The target is photosystem reaction center subunit H, possibly a single domain of it.

Target sequence: MPSIYAKGLTGKKVVATDGTEVGKLESVIADMRTGELINILIKPDISFDTSGLDMEGDFIRIPFVAVKAAKDVVTIDMNKLRYDTRDLASIEV

Starting nanobody (numbered sequentially, not by an antibody scheme): QVQLQESGGGLVQPGGSLRLSCAASGSDLSNYNAGWYRQAPGKQREPVAISYVLGFELYAEPVKGRFTISRDNAQNKVYLQMNSLKPEDTAVYYCWLRDTSTKRNSWGQGTQVTVSS

The two are predicted to dock like this:
Amino acid sequence: MPSIYAKGLTGKKVVATDGTEVGKLESVIADMRTGELINILIKPDISFDTSGLDMEGDFIRIPFVAVKAAKDVVTIDMNKLRYDTRDLASIEV
Amino acid sequence: QVQLQESGGGLVQPGGSLRLSCAASGSDLSNYNAGWYRQAPGKQREPVAISYVLGFELYAEPVKGRFTISRDNAQNKVYLQMNSLKPEDTAVYYCWLRDTSTKRNSWGQGTQVTVSS
Repeated sequence: MPSIYAKGLTGKKVVATDGTEVGKLESVIADMRTGELINILIKPDISFDTSGLDMEGDFIRIPFVAVKAAKDVVTIDMNKLRYDTRDLASIEV
Repeated sequence: QVQLQESGGGLVQPGGSLRLSCAASGSDLSNYNAGWYRQAPGKQREPVAISYVLGFELYAEPVKGRFTISRDNAQNKVYLQMNSLKPEDTAVYYCWLRDTSTKRNSWGQGTQVTVSS
């Protein structure tokens, strides 16, 4: 599994495409053999609802395909990323 | 077709520093993920550091905290600052670009870095 250490990324603000503030970028997971970005980890803001999201410890794990822009602010499309807890066993971290 | 030319390699003592430079021609760097790979004798080429168009920089574990990648899109250059060099960093270092839309790679000719007493 590639080991990933992101310089210049920690602390960037993360918002959803609808403008909702999500949190701050913690790290990025990539396959260093190909350079392909796979996931990002986000430290959620204390008020942000993480229900149904894929979690790694206290961090939200988002597939990189959901990232739409990453200039001063990282913008993510949150649509279809939450599990419906009524259809499946709850996934809570 | 992008063409790449590395420079800045050489012989350095353990603990020393080198700064590699890669000049790109034939296209605008702002459309490319850019990085450095290296190949030691008898080993396969391996990634060292990658600078993404999106503003992320990733490093291989053995170089974390010692190497810094940077780019100057205005001058079409990519740099690798290598500090605290160790004998195991001895390799040919290759500049690498990947077109973010076509996913095509371009490689430089390589520059030798030798870390030895």

All structures and binding outcomes here are predicted by computation, and none is measured.

The first candidate carries Leu54→Lys in CDR2, where the leucine rests against target Phe64 and Ala70. Its predicted hold on the target is neither tighter nor looser, and the starting design remains the reference. Lysine keeps the Phe64 contact and hydrogen-bonds to the target backbone at Val67 and Ala70, perhaps trading nonpolar contact for polar bonds of similar worth.

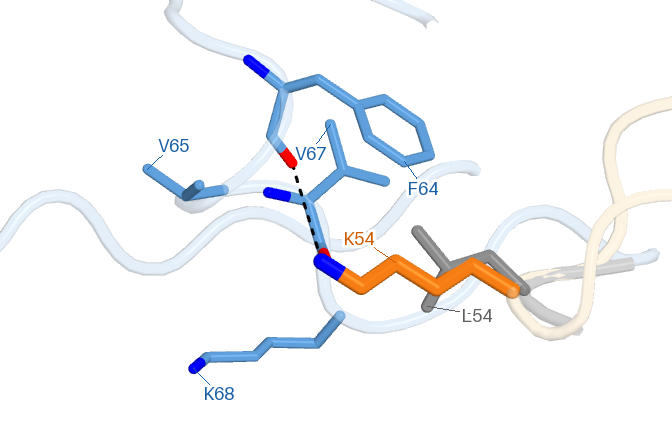
Leu54→Lys near target Phe64 and Val67, with the old binder laid onto the new pose (old side chain gray, new orange, target blue). These views use one predicted model apiece and draw its polar contacts as dashes; a bond that most other predictions lack is treated as absent in the text.

Leu58→Arg replaces a CDR2 side chain lying against target Ile4, Ala6, Ala30 and Met32. Predicted binding gets worse, and the swap is dropped. The candidate cannot be placed reliably on the target, plausibly because this nonpolar patch offers a charge no partner.

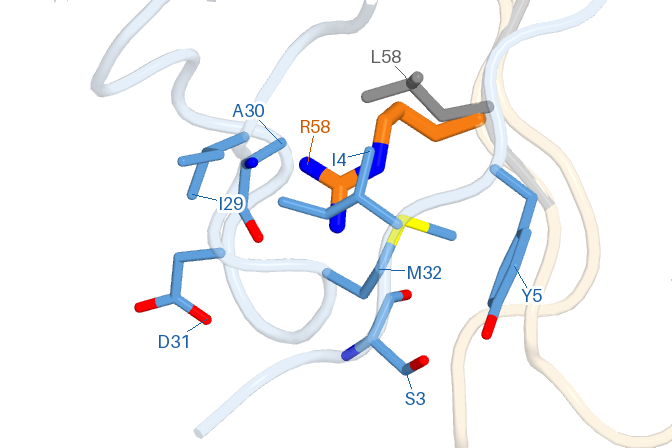
Leu58→Arg laid onto the reference pose, near target Ile4, Ala30 and Met32.

Tyr59→Phe removes the hydroxyl from a CDR2 residue that only grazes target Tyr5 and Met32. The swap is expected to leave the binder binding about as tightly, so the reference stands. Phenylalanine still brushes Tyr5, and the hydroxyl apparently contributes little.

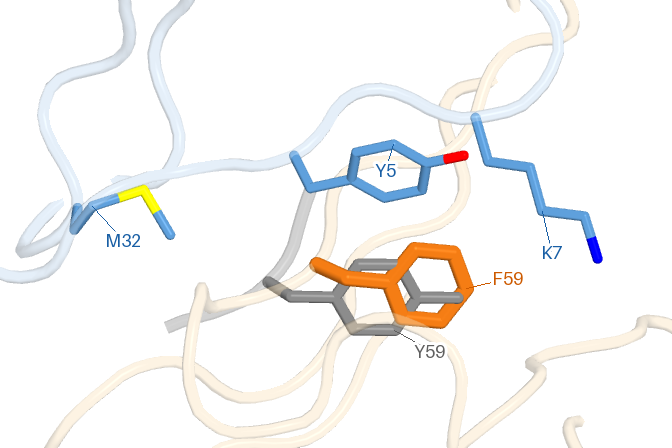
Tyr59→Phe beside target Tyr5, Lys7 and Met32.

Leu58→Trp puts a large ring system where leucine meets target Ile4, Ala6, Ala30 and Met32. This candidate is predicted to stick less well than the reference and is set aside. No dependable binding arrangement emerges. Tryptophan is largely nonpolar, so its bulk or shape is the likelier problem.

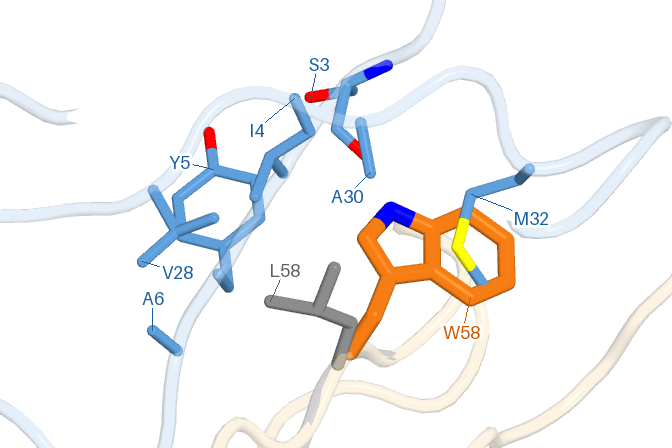
Leu58→Trp laid onto the reference pose, near target Ile4, Ala6 and Met32.

Tyr59→Gly + Ser101→Lys removes the ring that skims target Tyr5 and Met32 and changes a CDR3 residue with no lasting target contact. The predicted hold is tighter, and this candidate becomes the reference. Gly59 and binder Glu61 form backbone-to-backbone hydrogen bonds with target Tyr5 and Ser3, respectively, while Lys101 stays unengaged. Closer pairing with the target's N-terminal segment may explain the gain, although neither swap is tested alone.

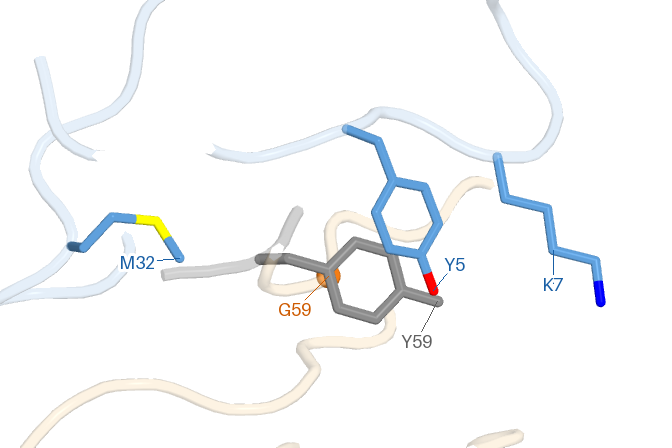
Tyr59→Gly beside target Tyr5, Lys7 and Met32.

Phe56→Lys exchanges a CDR2 ring seated against target Leu9, Leu37 and Phe64. Modelled binding gets far worse, and phenylalanine stays. The complex has no trustworthy placement, consistent with the cost of putting a charge among hydrophobic side chains.

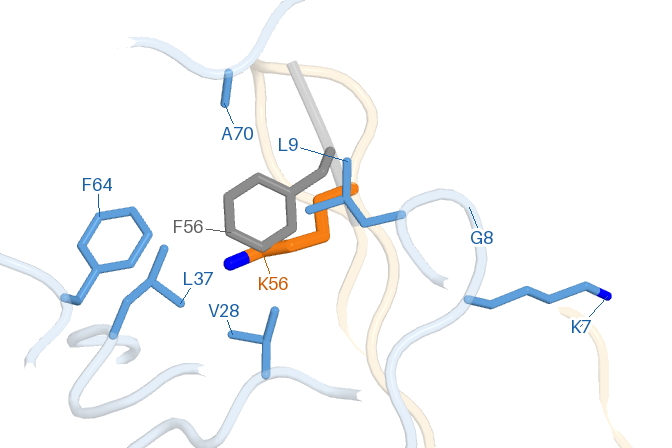
Phe56→Lys among target Leu9, Val28, Leu37 and Phe64.

Tyr52→Trp + Gly59→Ala alters two CDR2 residues. The tyrosine touches target Gly35 and Leu37 and hydrogen-bonds to the Gly35 backbone, while the glycine pairs with target Tyr5. The pair is expected to leave binding about as tight, and the reference is unchanged. Trp52 keeps the Gly35 bond and meets target Ala30 and Leu37. The binder shifts, losing backbone bonds to target Ser3, Tyr5 and Lys7 but gaining one to Ala70, so gains and losses may offset each other.

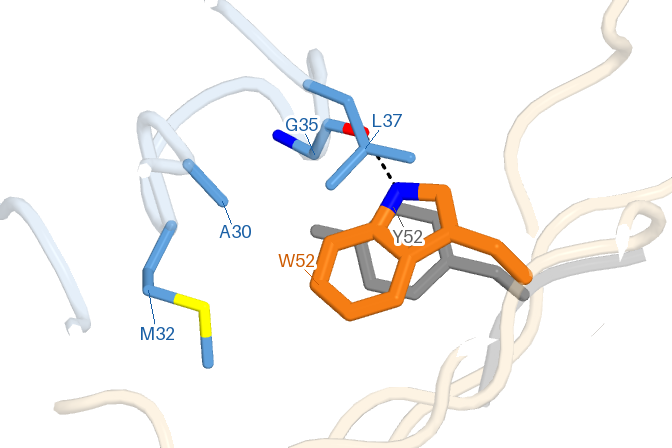
Tyr52→Trp near target Ala30, Gly35 and Leu37.

Tyr52→Trp + Leu54→Arg changes the residue facing target Gly35 and Leu37 and the one touching target Phe64. The candidate is predicted to stick far less well than the reference and is discarded. Its position on the target is uncertain. Since Trp52 is tolerated alongside Ala59, arginine or this particular combination is suspect, though Lys54 shows that a positive charge can fit there.

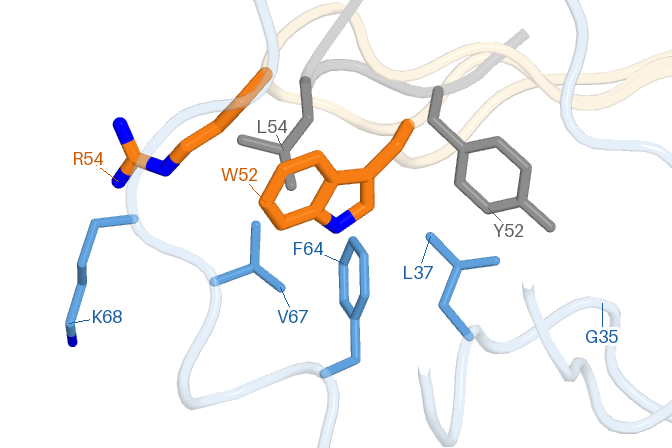
Tyr52→Trp + Leu54→Arg near target Gly35, Leu37, Phe64 and Val67.

Ile50→Leu + Leu54→Lys alters the CDR2 residues touching target Met32 and Phe64, respectively. The computed hold is far tighter, making this the reference. Leu50 stays against Met32. Lys54 lies along target Phe64 and Val67, hydrogen-bonds to the backbone of both, and pairs its own backbone with target Ala70. Binder Glu46 and Pro47 now reach target Pro2 and Met1. Lysine's nonpolar stem and amine tip seem suited to this site, but it brings no gain alone in the starting design, so the benefit may depend on Leu50 or the swaps already adopted.

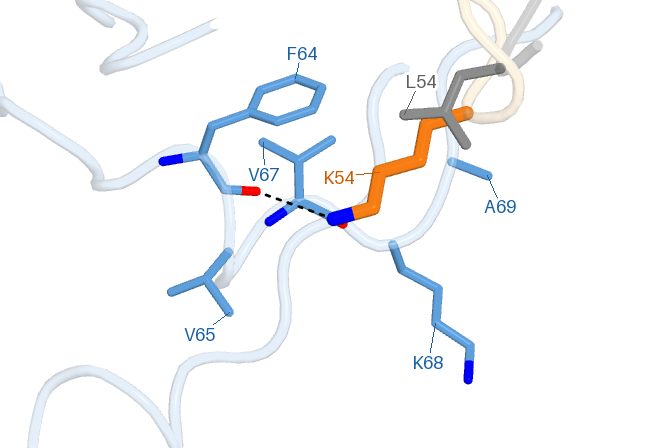
Leu54→Lys beside target Phe64, Val67 and Lys68.

Leu50→Ile + Gly59→Asn changes the residue against target Met32 and the one paired with target Tyr5. Predicted binding gets far worse, and neither swap is kept. Ile50 touches target Gly35 instead, Asn59 makes no steady contact, and the binder loses its Lys7 backbone bond and its contacts with Met1 and Pro2 on the target. The N-terminal segment appears to loosen, and either swap could be responsible.

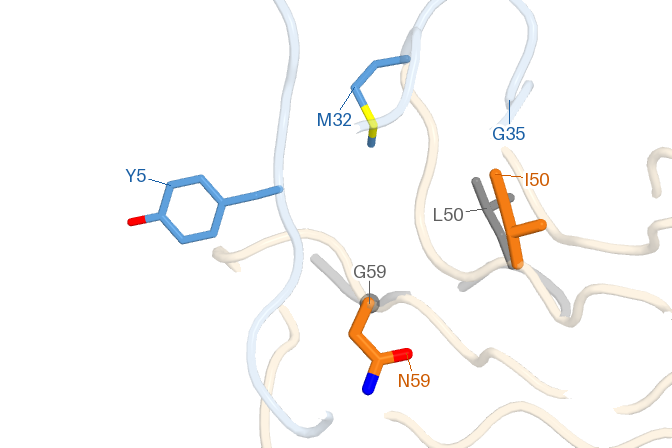
Leu50→Ile + Gly59→Asn near target Tyr5, Met32 and Gly35.

Glu57→Thr replaces a CDR2 residue that holds target Lys7 through a salt bridge and a backbone hydrogen bond. The swap is expected to leave the binder binding far less tightly, so glutamate is retained. Threonine merely brushes target Leu9, and both links to Lys7 vanish. Short, neutral and branched, it probably cannot replace the charge pairing that steadies this stretch.

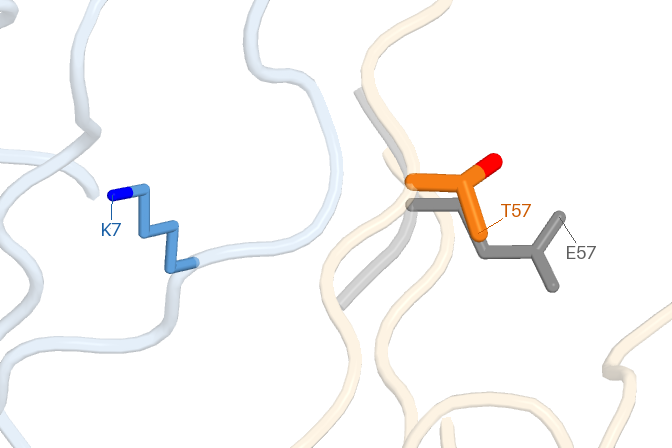
Glu57→Thr beside target Lys7.

Gly59→Leu + Lys103→Arg changes the backbone partner of target Tyr5 and a CDR3 residue salt-bridged to target Glu36. The candidate is predicted to stick far less well than the reference and is not adopted. Both interactions survive, and Leu59 also touches target Lys7, but contacts with target Met1 and Pro2 disappear, as does that of binder Leu50 with target Met32. Bulk at position 59 may disturb the fit, though the arginine cannot be ruled out.

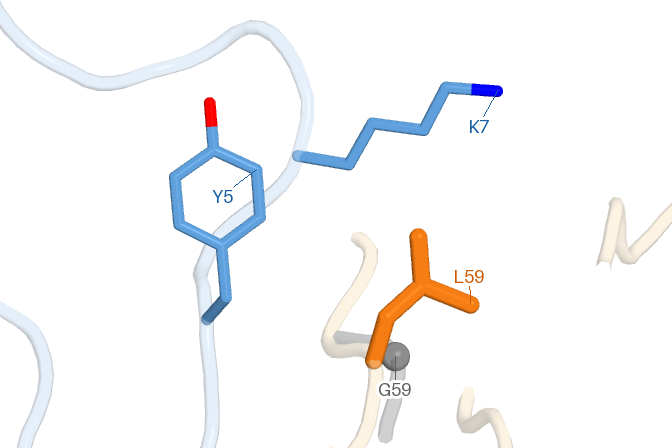
Gly59→Leu beside target Tyr5 and Lys7.

Lys54→Leu + Gly59→Tyr restores two starting residues, replacing the lysine bonded to target Phe64, Val67 and Ala70 and the glycine paired with target Tyr5. The predicted hold is far looser, and the reference stands. Leu54 retains only its contact with Phe64. Tyr59 keeps the Tyr5 bond, which therefore does not require glycine, yet target Met1 and Pro2 are released. The missing lysine bonds and the added bulk could both contribute.

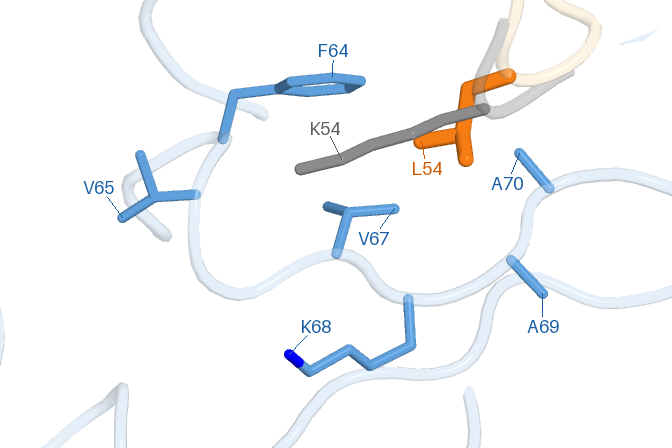
Lys54→Leu beside target Phe64, Val67 and Ala70.

Tyr52→His shortens the residue that covers target Gly35 and Leu37 and bonds to the Gly35 backbone. Modelled binding gets far worse, so tyrosine stays. Histidine touches target Leu37 and Phe64 but misses that bond, and the binder shifts, breaking the hydrogen bond from its Lys54 to target Phe64. Tyrosine and tryptophan both reach Gly35, suggesting that histidine is too short.

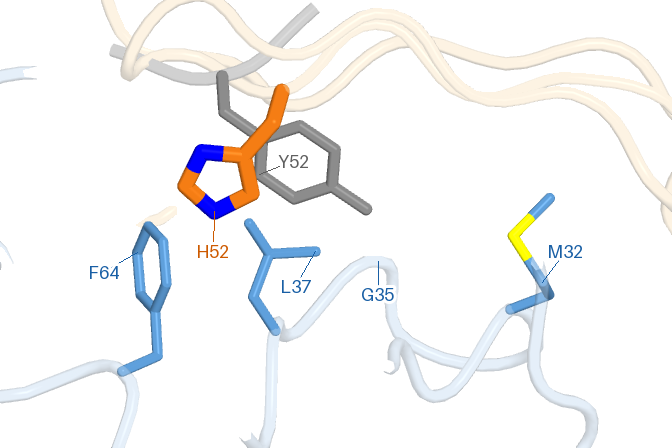
Tyr52→His near target Gly35, Leu37 and Phe64.

Phe56→Leu replaces the ring now surrounded by target Leu9, Val28, Leu37, Ile40, Phe64, Val67 and Ala70. The swap is expected to leave the binder binding far less tightly and is dropped. Leucine no longer reaches Ile40, Val67 or Ala70. Hydrophobicity alone seems insufficient, and the pocket probably needs the ring to fill it.

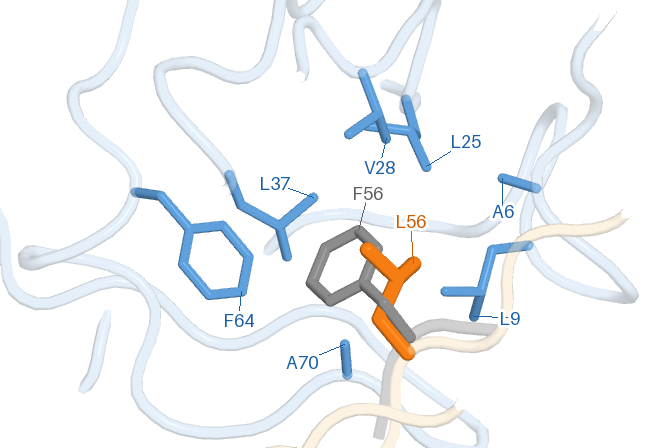
Phe56→Leu among target Leu9, Val28, Leu37, Phe64 and Ala70.

Leu58→Phe enlarges a side chain that now touches target Ile4 and Ala6. The candidate is predicted to stick better than the reference and replaces it. Phenylalanine keeps those contacts and extends to target Val28, Met32 and Leu37. It likely fills the patch more completely without arginine's charge or tryptophan's bulk, although those swaps were made in the starting design.

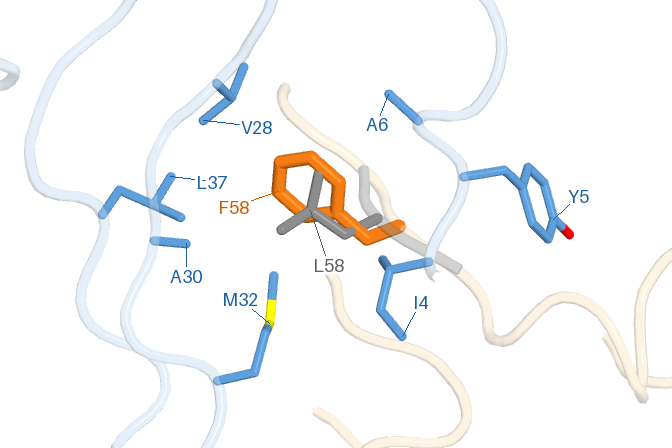
Leu58→Phe among target Ile4, Ala6, Val28, Met32 and Leu37.

This last candidate is the best overall. It carries Ile50→Leu + Leu54→Lys + Leu58→Phe + Tyr59→Gly + Ser101→Lys and is predicted to bind far better than the starting design, with a confidently modelled interface.

Final sequence: QVQLQESGGGLVQPGGSLRLSCAASGSDLSNYNAGWYRQAPGKQREPVALSYVKGFEFGAEPVKGRFTISRDNAQNKVYLQMNSLKPEDTAVYYCWLRDTKTKRNSWGQGTQVTVSS

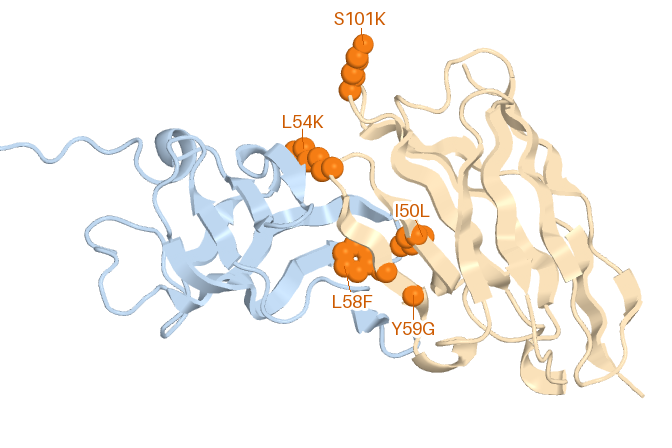
The final complex, with the target pale blue, the binder pale orange and side chains that differ from the start as orange spheres.

The predictions favor a binder whose CDR2 fills the target's hydrophobic surface and pairs with its N-terminal backbone. Phenylalanine is preferred at binder position 56, in the pocket around target Leu9, Leu37 and Phe64, and at 58, between target Ile4 and Met32. Binder position 52 suits a long aromatic residue that can hydrogen-bond to target Gly35, and 57 suits glutamate opposite target Lys7. Lys54 against the target's Phe64–Ala70 stretch, Leu50 against target Met32 and a small residue at 59 are favored in combination, with their separate contributions unresolved. The predictions argue against positive charge at binder positions 56 and 58, shorter side chains at 52, 56 and 57, tryptophan at 58 and, less certainly, arginine at 54 or anything larger than alanine at 59.